A glutamate stood out on the target, 5-carboxymethyl-2-hydroxymuconate isomerase from Alphaproteobacteria: a charged side chain beside the valines, alanines and glycines of a mostly helical site. Facing it was our binder, a nanobody of 124 residues.

The target sequence: MPHLSIQYSPQLDQSHDIKALCEQLGEVMVETGVFPRAGVRVRAFPAHHEFVADGHPDNAFVAMQAFVGAGRSLEDKQGAGSAIYAVAEAFFSDRLAGGHFLLSFEIFENDPALSWKRNTILPRLKVEAEPR

The starting nanobody: QVQLQESGGGLVQAGGSLRLSCATSTHYISALTMAWFRQAPGKEREFVAVLEFSESKIDYANSVKNRFTISRDNAKNTVYLQMNSLKPEDTAVYYCAAWFFPNKVGEAEGYKNWGQGTQVTVSS

Modelled complex:
């Protein structure tokens, strides 16, 4: 089940709606068809302390990591990754036009022998979608 | 998953024009690579045009260069194929295709999302 973790410079809260970013990223993850809705999670954490490149006070960053289960092809992961990154790029297009911003994204695949999960959302969604 | 719906096909005389539309279900059309393919009776599906997400790169099959134009309207979540100077050999079913990262943008296997197709018939 995929989840997306975001760390970001807190100054961005004054200029960007980070909650909307999380919602848009969650939507596109489902729209790729690579990830089932019931497992998708996106969350963002402002950095309490940071240093970015040369330390210029206008510098800001957004760092994103997706953690995905094993068994998907490289092509599917690249498609999902491209979609996630493109949405983030568009969302921060104003910051990317300047000289004080770093946006990064990586995908990490878990080892199934080192993964534990229980999902109570999935069975609830299946019941709600069934015809009577 | 992204749903695609073509429209705008029909019968037209040689030398005429048509504009095909491909409506998408996504709010994120700007993240998609969108392509048109066509299939004439008894032939294999062939590449027509592509509009790549990144840098808005556009490419065309040699047989349609300078006659066809692919474009995108992000506000309407729609991709278009403007077809000018139509010839009888352009007669085919035209398919819209999309994926976020096609391995080869000119090959049908690179696309996971497809419309049902729209018929274009060019009479001599």
């Amino acid at each position: 089940m995929p989840h997306l973790s975001i760390q970001y410079s807190p100054q961005l809260d004054q200029s960007h709606d980070i909650k909307a970013l999380c919602e848009q990223l969650g939507e596109v993850m489902v729209e790729t068809g690579v990830f089932p809705r019931a497992g998708v999670r996106v969350r963002a954490f402002p950095a309490h302390h940071e240093f970015v490149a040369d330390g210029h006070p206008d510098n800001a960053f957004v760092a994103m990591q997706a953690f995905v289960g094993a068994g998907r092809s490289l092509e599917d992961k690249q498609g999902a990754g491209s979609a996630i990154y493109a949405v983030a790029e568009a969302f921060f297009s104003d910051r990317l036009a300047g000289g004080h911003f770093l946006l990064s994204f990586e995908i990490f695949e878990n080892d199934p022998a080192l993964s534990w999960k229980r999902n109570t959302i999935l069975p609830r969604l299946k019941v709600e979608a069934e015809p009577r | 998953q992204v749903q695609l719906q073509e429209s705008g096909g029909g019968l037209v005389q040689a030398g005429g024009s048509l504009r095909l539309s491909c409506a998408t279900s996504t709010h994120y059309i700007s993240a998609l690579t969108m392509a048109w393919f066509r299939q004439a009776p008894g032939k294999e599906r062939e590449f027509v045009a592509v509009l790549e997400f990144s840098e808005s790169k556009i490419d065309y099959a040699n047989s349609v260069k300078n006659r066809f134009t692919i474009s995108r309207d992000n506000a309407k979540n729609t991709v278009y194929l403007q077809m000018n100077s139509l010839k009888p050999e352009d007669t085919a079913v035209y398919y819209c295709a999309a994926w976020f990262f096609p391995n080869k943008v000119g090959e049908a296997e690179g696309y996971k999302n497809w419309g049902q197709g729209t018929q274009v018939t060019v009479s001599s």

Every structure and every effect here came from computation, and none was measured. Numbering runs sequentially along each chain, with no antibody scheme.

That glutamate was Glu31, and it took a hydrogen bond from Thr26 in the binder's CDR1 loop, while the binder's Tyr28 lay alongside. From CDR2, Phe53 rested on the target's Ala86. CDR3 brought an aromatic run of Trp99, Phe100 and Phe101, while its Asn103 hydrogen-bonded to the target's Glu75 and its Lys112 formed a salt bridge with the target's Asp76. Each mutant was built on the working design, meaning the best so far, and compared with it.

In silico, Y28R+F100Y sharply lowered affinity for the target. Tyr28 had lain against the target's Gln24, Glu27, Val28, Glu31 and Val87, and Phe100 against its Thr32, Gly79 and Ala83. The mutant could not be placed reliably, and this pair alone could not tell us which edit was responsible.

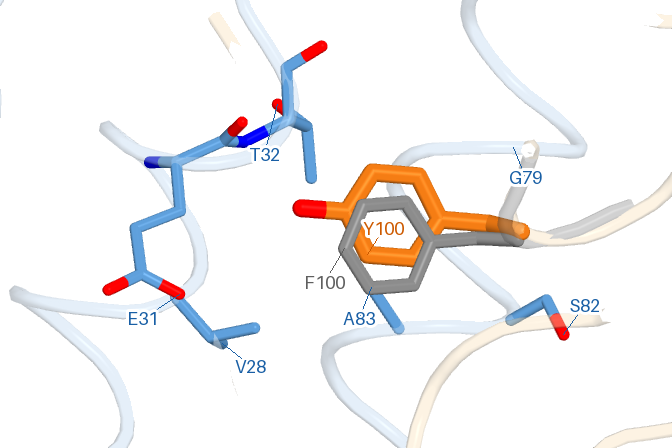
F100Y laid onto the earlier pose, with the old side chain gray, the new one orange, and target residues including Glu31, Thr32 and Ala83 blue. These views use one predicted model apiece and draw its polar contacts as dashes; the text follows the consensus of the predictions, so the two can differ.

After F100N, the binder was predicted to bind far more loosely, with no dependable pose. The phenyl ring had covered the target's Gly79 and Ala83, small residues that leave a helix surface open to something broad and flat. A short, polar asparagine probably could not cover it.

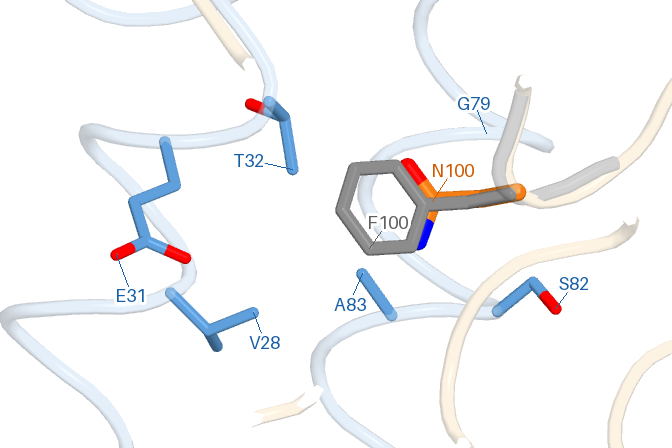
F100N overlaid on the earlier pose, near the target's Thr32, Gly79 and Ala83.

Let's talk about Y28R alone. It badly hurt predicted binding. Tyrosine had hydrogen-bonded to the target's Glu27 and the backbone of Gln24, whereas the arginine mutant found no convincing position. The nearby glutamates might seem to invite a positive charge, but the ring's packing against the target's Val28 and Val87 apparently mattered more.

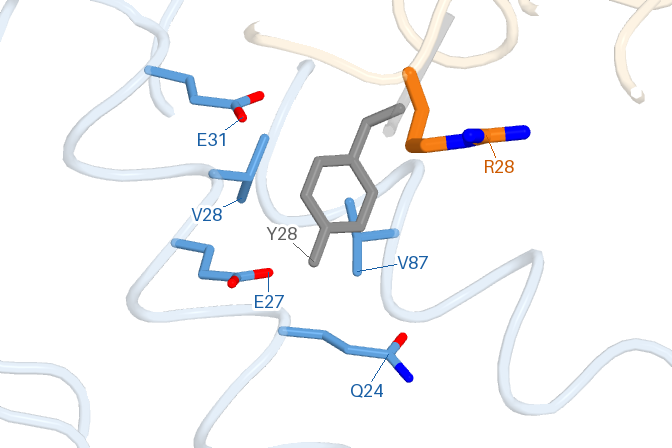
Y28R overlaid on the earlier pose, among the target's Gln24, Glu27, Val28, Glu31 and Val87.

In silico, A31Y cut affinity steeply. The binder's Ala31, in CDR1, had only grazed the target's Ala86, and with tyrosine there the complex became uncertain. A light contact need not mean spare room, and the ring may simply have been too large.

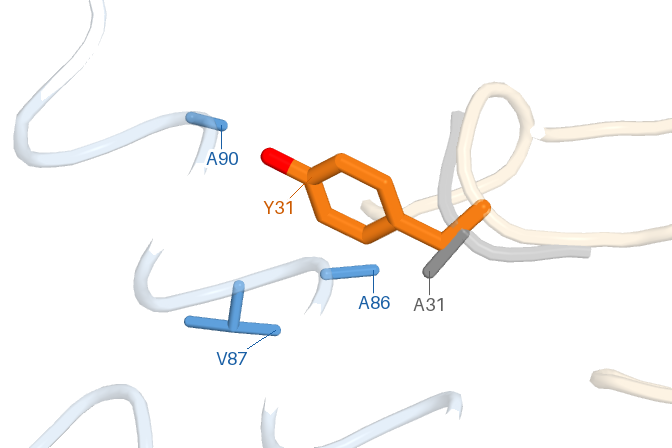
A31Y beside the target's Ala86, Val87 and Ala90.

After Y28E+F53Y, much looser binding was expected. Neither Tyr28's contacts nor the packing of Phe53 on the target's Ala86 had a trustworthy counterpart in the mutant. Trading a ring for a negative charge near the target's Glu27 and Glu31 was a plausible cause, though neither edit was tested alone.

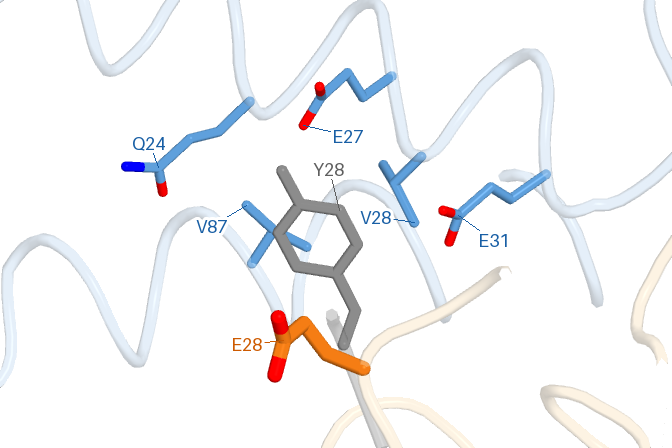
Y28E overlaid on the earlier pose, with the target's Glu27, Val28 and Glu31.

Now consider F100V. It did great harm to modelled binding, leaving no clear pose. Valine kept the hydrophobic character, but it is short and branched, and probably could not span the target's Thr32, Gly79 and Ala83 as the ring had.

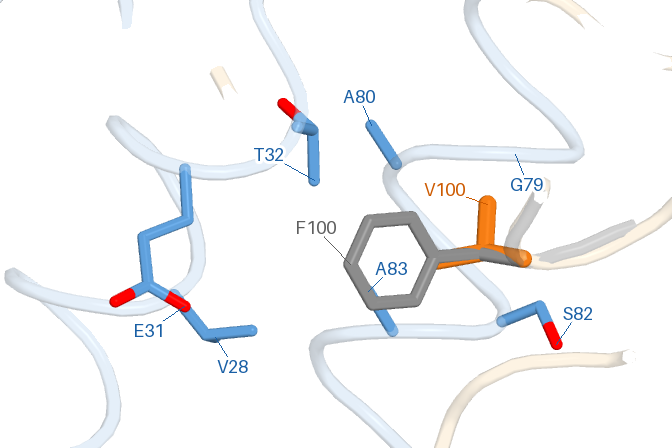
F100V overlaid on the earlier pose, facing the target's Thr32, Gly79, Ser82 and Ala83.

In silico, Y28F raised affinity for the target. Removing the hydroxyl cost the hydrogen bonds to the target's Gln24 and Glu27, yet the ring still lay against both, and against Val28, Glu31 and Val87. Perhaps those bonds had not repaid the cost of taking the hydroxyl out of water. This mutant became the working design.

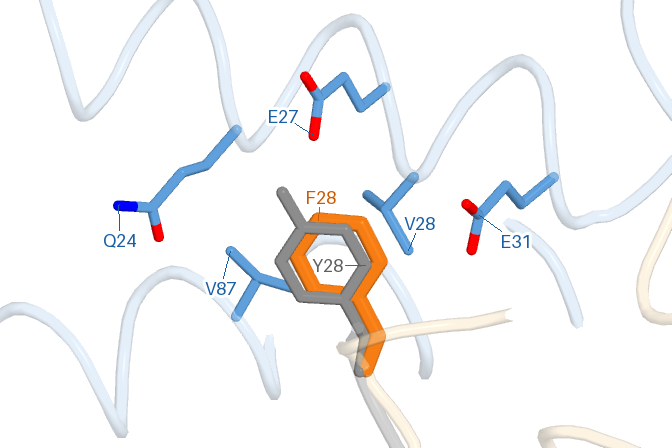
Y28F among the target's Gln24, Glu27, Val28, Glu31 and Val87.

After F28N, the predicted grip was far weaker. Phenylalanine's broad contact gave way to an unresolved arrangement. Asparagine could offer hydrogen bonds, but presumably too little nonpolar surface for the target's Val28 and Val87.

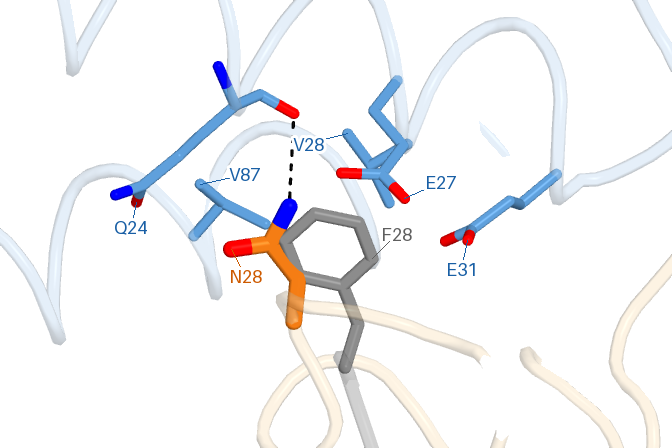
F28N near the target's Gln24, Val28 and Val87.

Let's turn to F28L+N103P. It severely hurt computed binding, and no reliable complex emerged. Phe28 had been well packed, whereas Asn103 by now only brushed the target's Glu75 and Gln78. Leucine may have filled the ring's place poorly, or proline may have distorted CDR3; the two effects could not be separated.

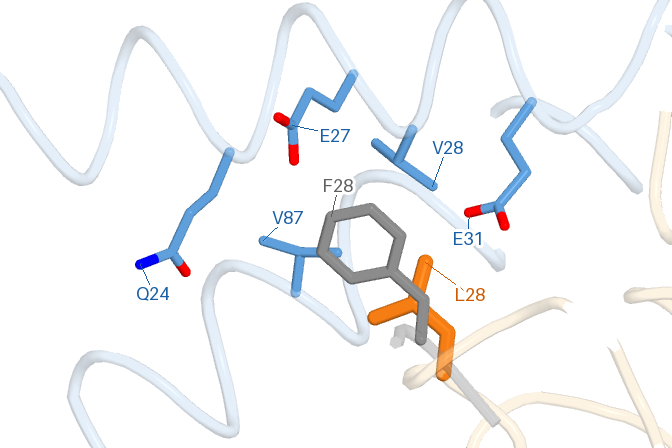
F28L with the target's Glu27, Val28 and Val87.

In silico, W99L greatly reduced affinity. Tryptophan had lain over the target's Gly79 and reached Val34 in a loop, while the leucine mutant had no settled placement. Glycine has no side chain, and covering that spot may have required more surface than leucine offered.

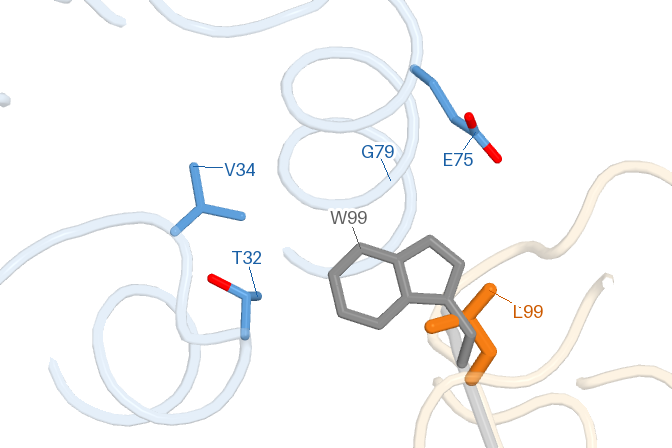
W99L beside the target's Thr32, Val34, Glu75 and Gly79.

After F100Y+F101Y, the binder was predicted to bind tighter. Tyr100 kept the packing against the target's Thr32, Gly79 and Ala83 and the backbone hydrogen bond to Ser82, lost contact with Val28, and gained a hydrogen bond to Glu31. Tyr101 rested on the target's Gln78 and Ser82, as phenylalanine had. Glu31 also picked up packing from the binder's Val2 and a hydrogen bond from the backbone of its His27.

The new bond from Tyr100 was an attractive explanation, but the credit belonged to the pair, and both edits entered the working design. Notice that F100Y had appeared earlier beside Y28R, an edit damaging enough by itself.

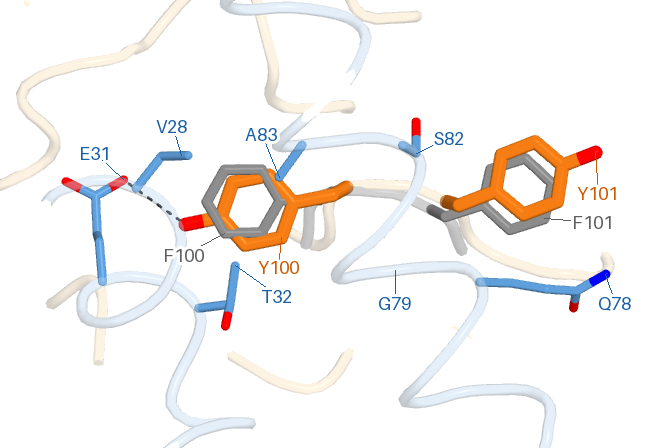
F100Y+F101Y with the target's Glu31, Thr32, Gln78, Gly79, Ser82 and Ala83.

Let's talk about S30F. It helped predicted binding. Ser30, in CDR1, had made no lasting contact, whereas phenylalanine reached the target's Val87 and Ala90. The backbone bond from the binder's His27 to Glu31 disappeared, but the added hydrophobic packing seemingly outweighed it. The edit was carried forward.

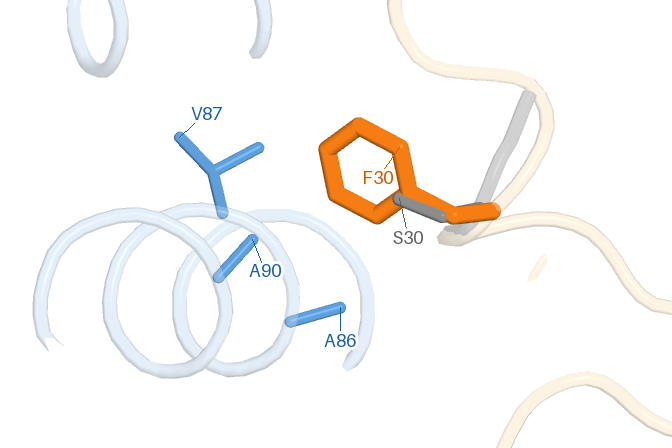
S30F beside the target's Ala86, Val87 and Ala90.

In silico, E107D left affinity about where it was. Neither acid at this CDR3 position engaged the target consistently, so shortening the side chain probably had little to disturb. The working design kept Glu107.

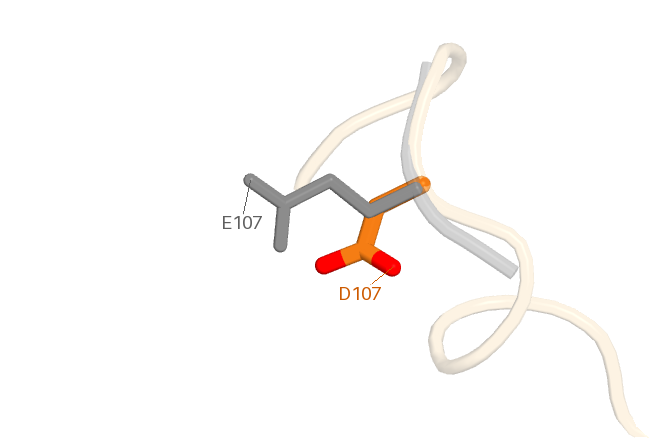
E107D, with no target residue close enough to draw.

After K104N, the binder was expected to bind much as before. This CDR3 position had no regular partner on the target as lysine or as asparagine, suggesting that its charge contributed little. The edit was not kept.

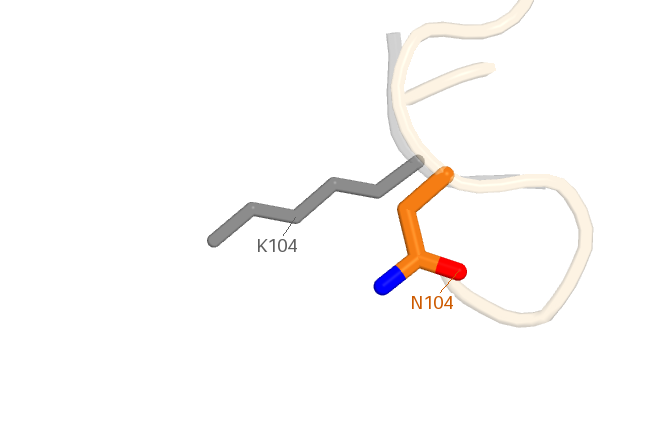
K104N, with no target residue within drawing range.

Now take Y100D. It hurt modelled binding heavily, and the pose became unreliable. Aspartate removed the ring that had covered the target's Gly79 and Ala83, along with the hydroxyl bonded to Glu31. As with asparagine and valine, lost packing was the likely problem, perhaps compounded here by repulsion from that glutamate.

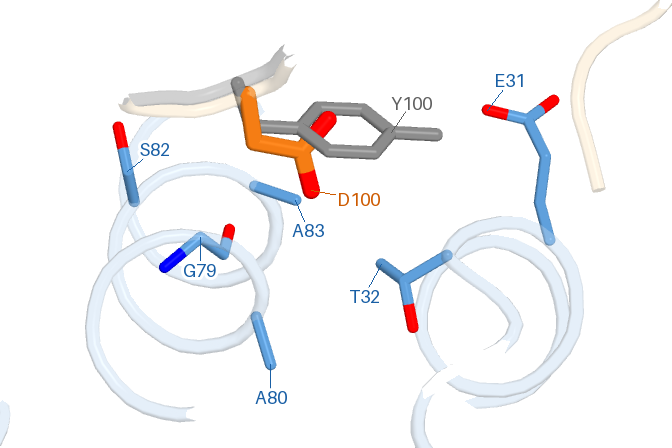
Y100D overlaid on the earlier pose, near the target's Glu31, Thr32, Gly79 and Ala83.

In silico, F53L made little difference to affinity. Phenylalanine had leaned on the target's Ala86, and leucine held no persistent contact, so this bit of CDR2 packing appeared dispensable. The working design retained Phe53.

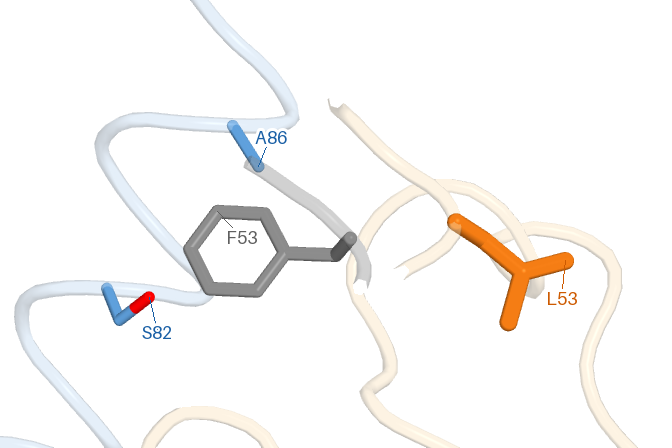
F53L near the target's Ser82 and Ala86.

After A31F, the computed binding was far looser. The binder's alanine had just skimmed the target's Ala83 and Ala86, and the mutant could not be positioned with confidence. Rings with and without a hydroxyl had now fared alike here, which pointed to bulk as the cause.

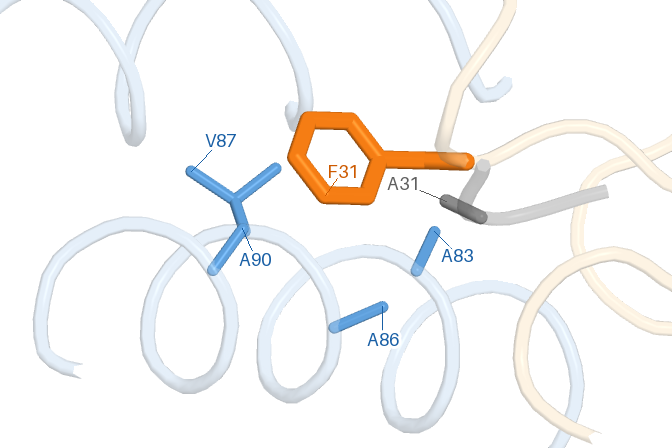
A31F facing the target's Ala83, Ala86, Val87 and Ala90.

Let's look at N103D. It left predicted binding essentially unchanged. Asn103 no longer had its original hydrogen bond to the target's Glu75, and aspartate found no stable partner either, so the new charge was probably too far out to matter. The edit was set aside.

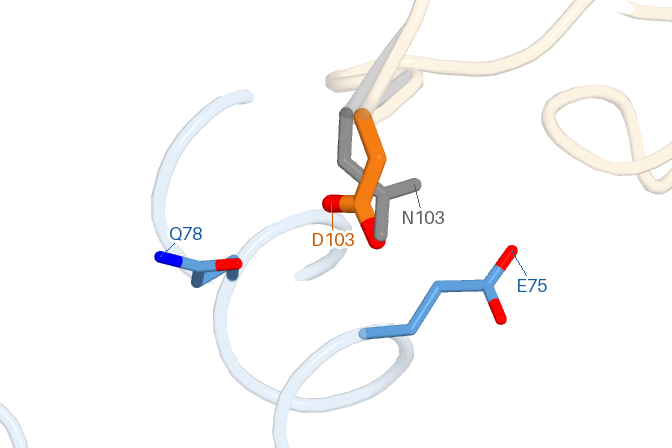
N103D with the target's Glu75 and Gln78.

The best design overall was therefore Y28F+S30F+F100Y+F101Y. It was predicted to bind far better than the starting nanobody, although confidence in its modelled interface was only moderate.

Its sequence: QVQLQESGGGLVQAGGSLRLSCATSTHFIFALTMAWFRQAPGKEREFVAVLEFSESKIDYANSVKNRFTISRDNAKNTVYLQMNSLKPEDTAVYYCAAWYYPNKVGEAEGYKNWGQGTQVTVSS

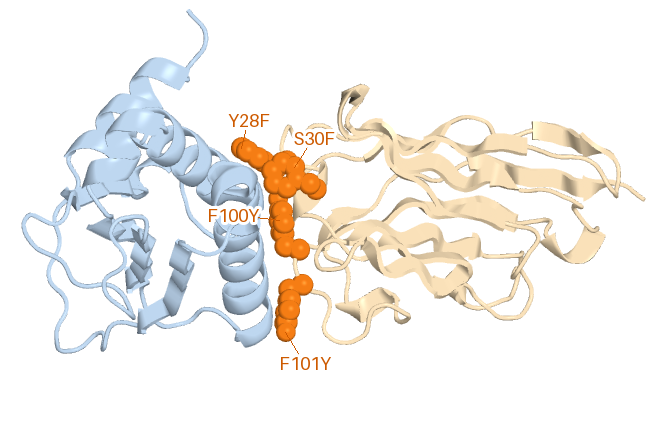
The whole final complex, with the target pale blue, the binder pale orange, and the side chains changed by Y28F+S30F+F100Y+F101Y as orange spheres.

So what did this target want from a binder? The predictions favored aromatic rings laid against its helices. In CDR1, that meant phenylalanine at 28, over the target's Val28 and Val87, and phenylalanine at 30, reaching Ala90. In CDR3, it meant tryptophan at 99, over the target's Gly79, and rings at 100 and 101, best as a pair of tyrosines. Polar contacts surrounded this core in the final model: the binder's Gln1, Thr26 and Tyr100 hydrogen-bonded to the target's Glu31, His27 bonded to Glu27, and Lys112 formed salt bridges with Glu75 and Asp76, though their separate contributions were not tested.

The predictions were indifferent to the single edits at binder positions 53, 103, 104 and 107. They strongly disfavored putting a bulky ring in place of the binder's Ala31, or giving up the ring at 28, 99 or 100, even when the replacement was hydrophobic or carried a seemingly complementary charge.